Interviewer: The target is a bacterial helix-turn-helix domain-containing protein.

Target sequence: MHEIMNAKGGQDTSRALLSGWISRADLAQELEVTEGTLRRWTLERWGPPCIRAGRKIYYRRSAVIEWLEDQEAADLRRARRGARR

Starting minibinder: QAADFLDETGRAFGRIFLRRLGKRPAIDDEEEVRRVFDSLSDSEKEIVRALNREFARRIIARLRREASQ

Backbone model:
Amino acid sequence: MHEIMNAKGGQDTSRALLSGWISRADLAQELEVTEGTLRRWTLERWGPPCIRAGRKIYYRRSAVIEWLEDQEAADLRRARRGARR
Amino acid sequence: QAADFLDETGRAFGRIFLRRLGKRPAIDDEEEVRRVFDSLSDSEKEIVRALNREFARRIIARLRREASQ
Repeated sequence: MHEIMNAKGGQDTSRALLSGWISRADLAQELEVTEGTLRRWTLERWGPPCIRAGRKIYYRRSAVIEWLEDQEAADLRRARRGARR
Repeated sequence: QAADFLDETGRAFGRIFLRRLGKRPAIDDEEEVRRVFDSLSDSEKEIVRALNREFARRIIARLRREASQ
């Protein structure tokens, strides 16, 4: 059978509870990093916020996006504040 | 793989972890990992933070390219 593209990216939600959340494994794939990287970021008190549900870690998709935007803004502020601080 | 390529900071951190504690890091032991990170020298912390920022910058650049298509 041919590859079936799930072209309905993000619109086709099977359940409201799961539609806004993503597992650490799936987030790692979307960001092209490893799960180990996401775990280390959390332990370093960096990276997008997550919750633990039993033995699994979940991220809210909107929080991941917001976190990435915050990193971009902070990076620009650091560059403009200059060398000494 | 590409994901493993981006994981250079984690590999370096893992080696420091083993050296400091003499055993494998427990993936679920948040206190242990945090203590190792807090024990890093200023230059080691700077390397970790700089790599973290580079990872975020790459992710953002890729997402912006995809959104503009």

Designer: All structures and binding effects here are computed, not measured.

Interviewer: The first round changes binder Gly10 to Glu, Phe37 to Trp and Phe55 to Ile. The start has no reliable pose to read contacts from. Is the variant a stronger binder?

Designer: Yes, it is predicted to be stronger, and it becomes the best design so far. Glu10 hydrogen-bonds to target Thr37 and forms a salt bridge with target Arg40. Trp37 rests against target Glu44, and Ile55 against target Trp41. Charge pairing and hydrophobic packing may both contribute.

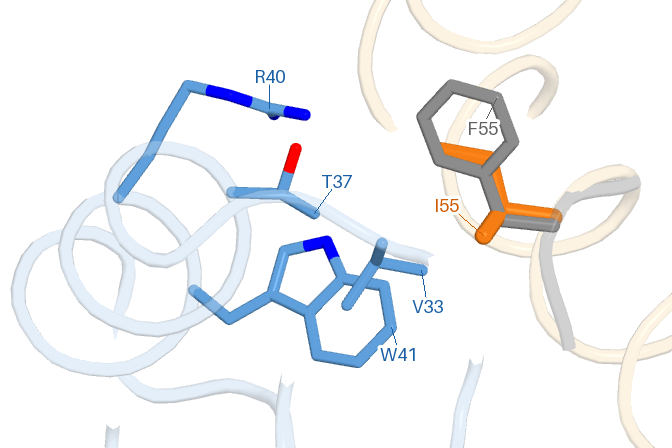
Binder Phe55 to Ile, with the old side chain gray, the new one orange, and target Val33, Thr37, Arg40 and Trp41 blue. In every panel, a dashed line is a polar contact in that particular model; the text follows the consensus of the predictions, so the two can differ.

Interviewer: Binder Ala2 has no steady contact, and Ala56 touches target Gln71. True or false: Ala2 to Leu with Ala56 to Val would boost affinity.

Designer: True, predicted affinity rises, and both are kept. Leu2 only grazes target Leu31 and Glu32, while Val56 meets target Trp41, Trp46, Trp67 and Gln71, probably filling that aromatic patch better. Binder Asp38 also gains a salt bridge with target Arg45.

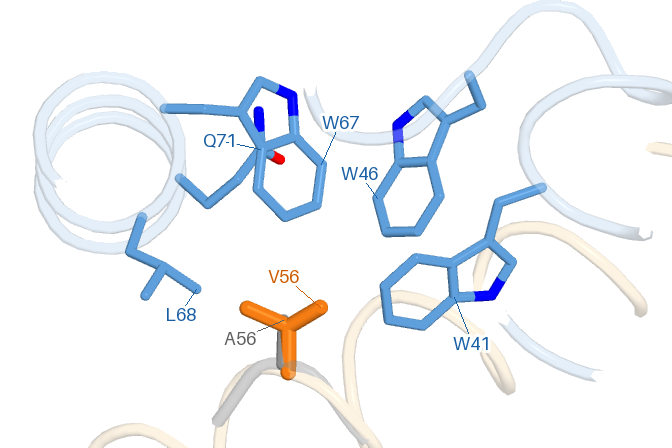
Binder Ala56 to Val, with target Trp41, Trp46, Trp67 and Gln71.

Interviewer: Binder Phe13 brushes target Arg40, and Val33 touches target Leu43. Would Phe13 to Val with Val33 to Ile change binding?

Designer: Yes, modelled binding strengthens, and both carry forward. Val13 settles against target Arg40, and Ile33 keeps target Leu43. Binder Leu6 now reaches target Thr37, and binder Glu30 pairs with target Arg52. The smaller valine may allow a closer fit.

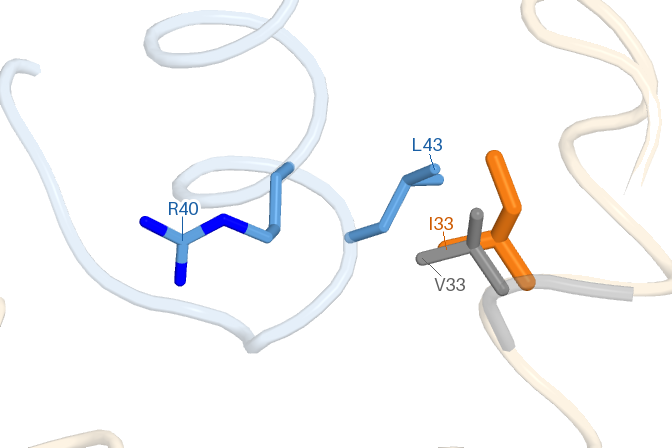
Binder Val33 to Ile, with target Arg40 and Leu43.

Interviewer: Binder Glu10 bonds to target Thr37 and Arg40, Ile27's backbone bonds to target Arg39, and Arg53 lies near target Arg78. Do Glu10 to Gln, Ile27 to Val and Arg53 to Trp make a better or worse binder?

Designer: A far worse one in the prediction, with no reliable pose. Losing Glu10's charge or adding bulk at 53 could be responsible.

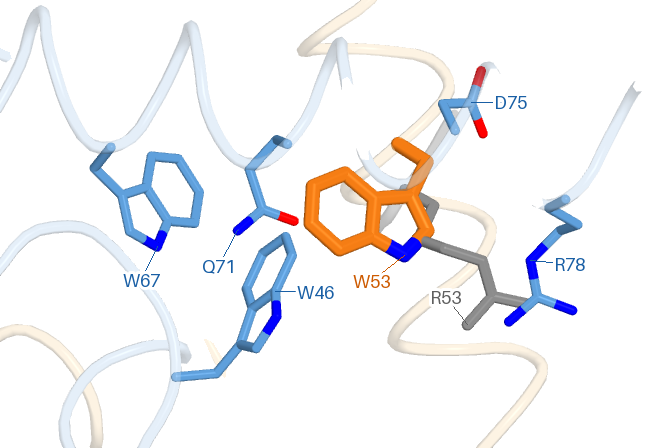
Binder Arg53 to Trp, overlaid on the earlier pose, with target Trp46, Gln71 and Arg78.

Interviewer: Binder Asp38 pairs with target Arg45, and Val48 skims target Arg40 and Glu44. Binder Arg62 bonds to the target backbone at Glu30 and Leu31 and pairs with target Glu32. Do Asp38 to His, Val48 to Leu and Arg62 to Gln improve binding?

Designer: No, predicted binding is far worse, and the placement becomes uncertain. Removing charged partners for the target is a plausible cause.

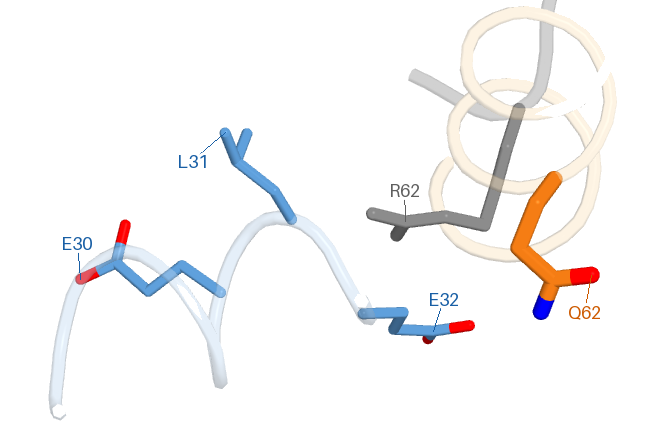
Binder Arg62 to Gln, overlaid on the earlier pose, with target Glu30, Leu31 and Glu32.

Interviewer: Next come Ser43 to Ala, Ile55 to Asn and Arg62 to His. Binder Ser43 has no steady partner, Ile55 touches target Trp41, and Arg62 holds target Glu30 through Glu32. I only want improved binding. Does this qualify?

Designer: It doesn't; computed binding falls sharply, leaving no dependable pose. Polar asparagine probably suits target Trp41 poorly, though its effect isn't isolated.

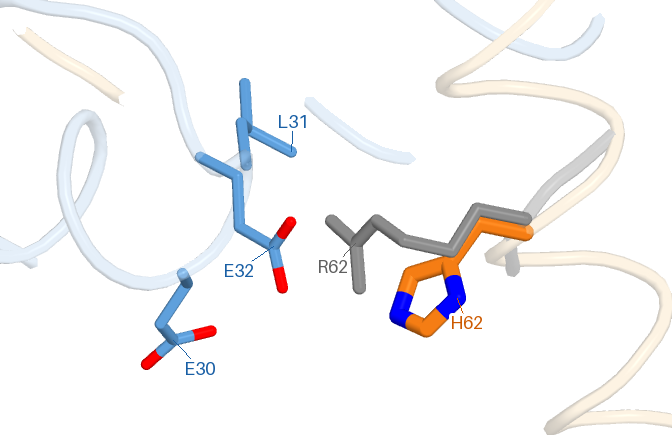
Binder Arg62 to His, overlaid on the earlier pose, with target Glu30, Leu31 and Glu32.

Interviewer: Binder Leu6 lies against target Val33 and Thr37, and Arg53 is near target Arg78. Is the variant with Leu6 to Phe and Arg53 to Glu stronger than the best design so far?

Designer: No, it is predicted to be much weaker, without a convincing pose. Reversing the charge near target Arg78 looks attractive, but phenylalanine may crowd position 6. Either substitution could be at fault.

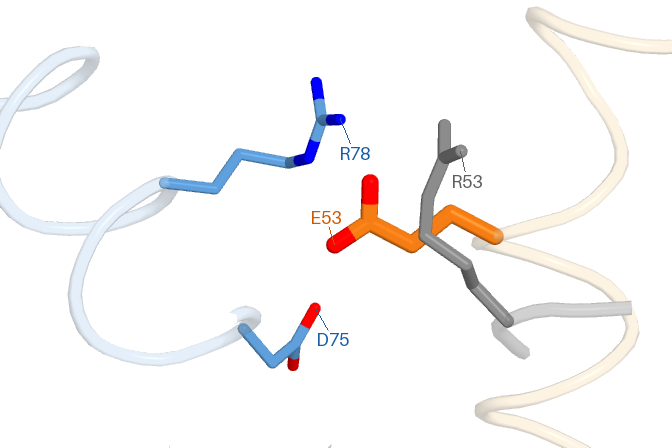
Binder Arg53 to Glu, overlaid on the earlier pose, with target Asp75 and Arg78.

Interviewer: Binder Ile27's backbone bonds to target Arg39, and Ile59 touches target Leu31 and Val33. True or false: Ile27 to Glu with Ile59 to Asn would boost affinity.

Designer: False; predicted affinity drops steeply, and the pose shifts. Glu27 approaches target Glu35, while Asn59 touches target Leu31 and bonds to its backbone. Binder Leu2 and Leu6 lose contacts, although Phe17 gains target Arg40. Charge repulsion and poorer hydrophobic packing are likely costs.

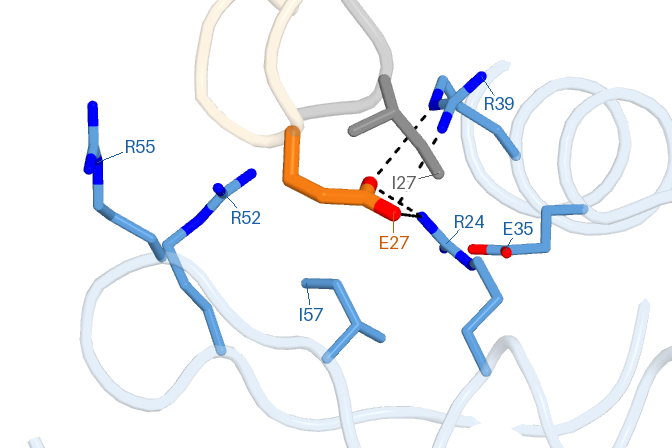
Binder Ile27 to Glu, with the old binder overlaid on the new pose, near target Glu35 and Arg39.

Interviewer: Binder Leu6 touches target Val33 and Thr37, Phe17 has no steady partner, and Ile27 bonds to target Arg39. Would Leu6 to Ala, Phe17 to Tyr and Ile27 to Pro change binding?

Designer: Yes, modelled binding is stronger, and all three stay. Ala6 gives up its contacts, but Tyr17 leans on target Arg40 and hydrogen-bonds to target Glu44. Pro27 keeps the backbone bond. The new hydroxyl and a stiffer loop may outweigh the lost packing.

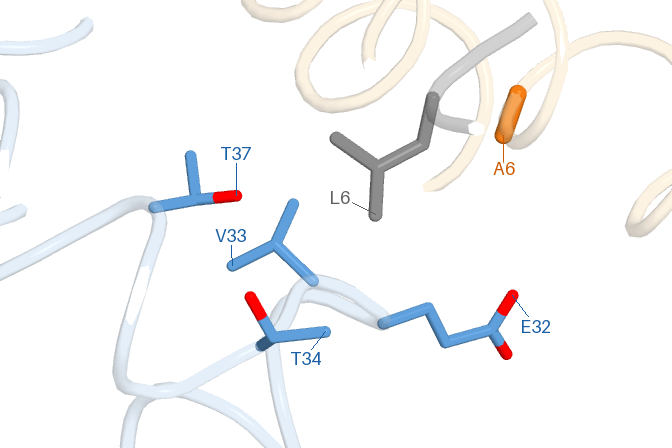
Binder Leu6 to Ala, with target Val33 and Thr37.

Interviewer: Binder Trp37 rests on target Glu44, and Ile59 on target Leu31. Do Trp37 to Arg and Ile59 to Tyr make a better or worse binder?

Designer: A much worse one, by prediction. Arg37 bonds to the backbone of target Leu43, and Tyr59 touches target Glu30, Leu31 and Leu68. Binder Asp38 loses its salt bridge, and Arg62 its bond to target Glu30. Losing the ring at 37 or crowding at 59 may explain it.

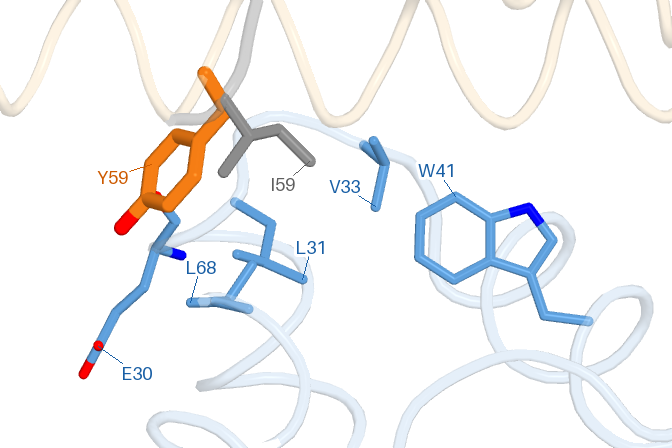
Binder Ile59 to Tyr, with target Glu30, Leu31 and Leu68.

Interviewer: Binder Ser43 and Ser68 lack steady target contacts. Do Ser43 to Ala and Ser68 to Ala improve binding?

Designer: No, predicted binding stays about the same, so neither is kept. The alanines don't engage the target either, which probably explains it.

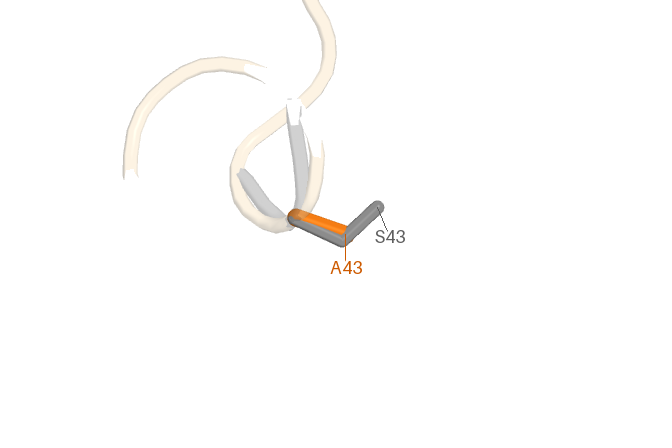
Binder Ser43 to Ala, with no target residue close enough to draw.

Interviewer: Binder Arg34 sits near target Arg45, and Ile60 touches target Leu68 and Glu72. Does Arg34 to Asp with Ile60 to Val qualify as an improvement?

Designer: It doesn't; computed binding is flat, and both are dropped. Asp34 grazes target Leu43, Val60 keeps the same partners, and binder Ile59 gains target Leu68. The neighboring positive charges apparently cost little.

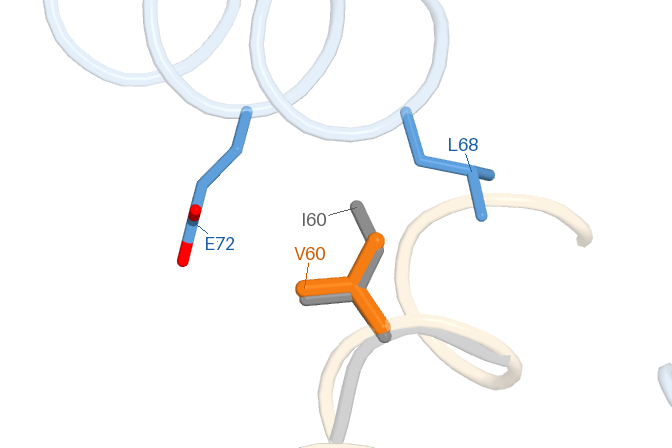
Binder Ile60 to Val, with target Leu68 and Glu72.

Interviewer: Binder Trp37 touches target Glu44, and Arg57 pairs with target Asp75. Is the variant with Trp37 to Lys and Arg57 to Tyr stronger?

Designer: No, it is predicted to be far weaker. Lys37 still touches target Glu44, and Tyr57 hydrogen-bonds to target Asp75, but the salt bridges from binder positions 57 and 38 disappear. The new contacts may be poor replacements for an aromatic ring and a charge pair.

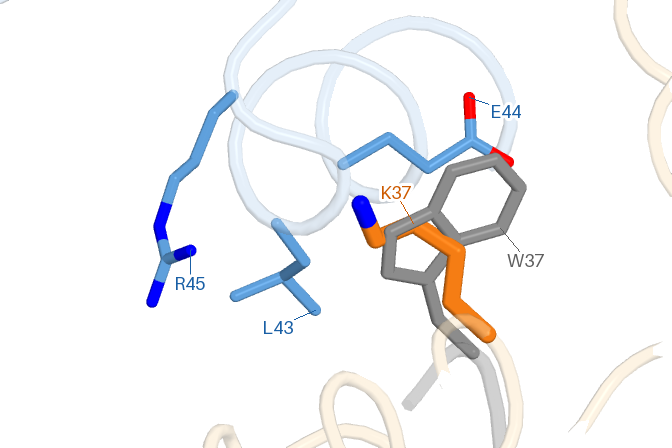
Binder Trp37 to Lys, with target Leu43, Glu44 and Arg45.

Interviewer: Binder Leu18 and Arg20 have no steady contacts, while Arg62 bonds to the target backbone and pairs with target Glu32. True or false: Leu18 to Gly, Arg20 to Lys and Arg62 to His would boost affinity.

Designer: True, predicted affinity rises, and all three carry forward. Gly18 and Lys20 remain unengaged. His62 keeps the backbone bond to target Glu30 and nestles against target Leu31 and Glu32. Binder Glu10, Ile59 and Leu63 gain target Thr34, Leu68 and Leu31, respectively, perhaps offsetting the salt bridges lost at 62 and 38. Since His62 and Ala43 can both be tolerated, Asn55 looks like the culprit in their earlier round.

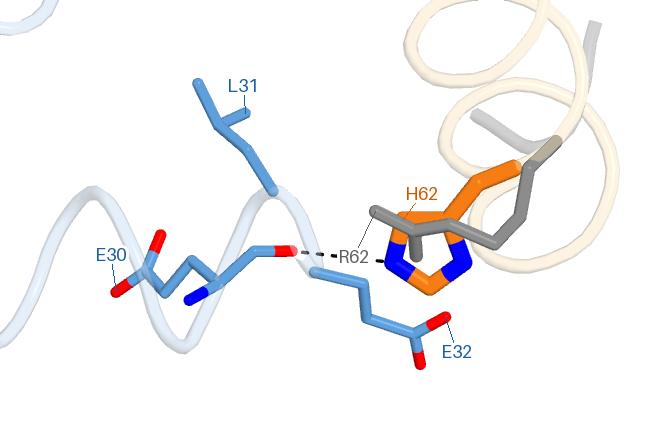
Binder Arg62 to His, with target Glu30, Leu31 and Glu32.

Interviewer: Binder Glu10 touches target Val33 and bonds to target Thr34 and Thr37. Tyr17 contacts target Arg40 and Glu44, and Trp37 also meets that glutamate. Would Glu10 to Gly, Tyr17 to Phe and Trp37 to Phe change binding?

Designer: Yes, modelled binding weakens, even though binder Asp38 regains its salt bridge. Both phenylalanines preserve the packing, but the hydrogen bonds from positions 10 and 17 vanish, which is the likely cost.

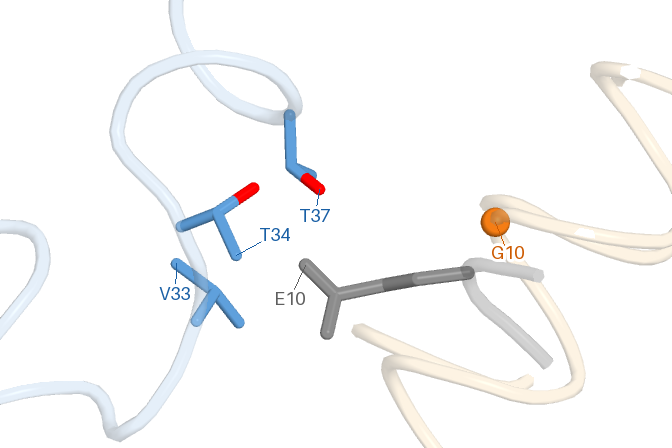
Binder Glu10 to Gly, with target Val33, Thr34 and Thr37.

Interviewer: Binder Val13 touches target Arg40, Arg34 is near target Arg45, and Ile55 meets target Trp41. Do Val13 to Phe, Arg34 to Val and Ile55 to Trp make a better or worse binder?

Designer: The prediction is far worse. Phe13 keeps target Arg40, Val34 touches target Leu43, and Trp55 spreads over target Val33, Thr37 and Trp41. Binder Glu10 loses its hold on target Val33 and Thr34, suggesting that the added bulk displaces it.

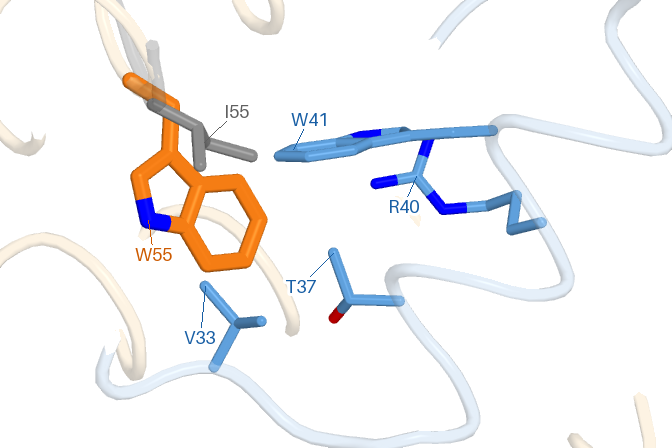
Binder Ile55 to Trp, with target Val33, Thr37, Arg40 and Trp41.

Interviewer: Which design is best overall?

Designer: The one from the round that introduces Gly18, Lys20 and His62, which is predicted to bind far better than the start: QLADFADETERAVGRIYGRKLGKRPAPDDEEEIRRVWDSLSDSEKEIVRALNREIVRRIIAHLRREASQ

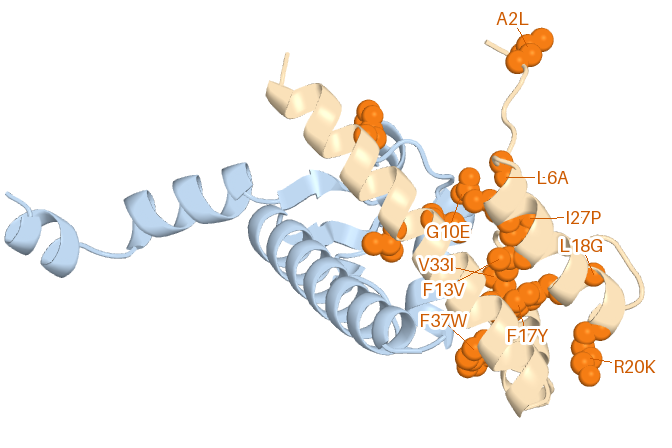
The final complex, with the target pale blue, the binder pale orange and side chains that differ from the start as orange spheres.

Interviewer: What does this target want from a binder?

Designer: The predictions favor medium-sized hydrophobic side chains on the binder's third helix: Ile55 and Val56 against the target's tryptophans, and Ile59 against target Leu31, Val33 and Leu68. Around them, they favor Glu10 bonding to the target's threonines, Val13 and Tyr17 on target Arg40, Tyr17 and Trp37 at target Glu44, and His62 beside target Leu31. Binder Arg57 and Arg64 complement target Asp75 and Glu72.

They disfavor polar or bulky aromatic residues at binder positions 55 and 59, positive residues at 37, and removing Glu10. Because the substitutions come in groups, each single-position preference remains an inference.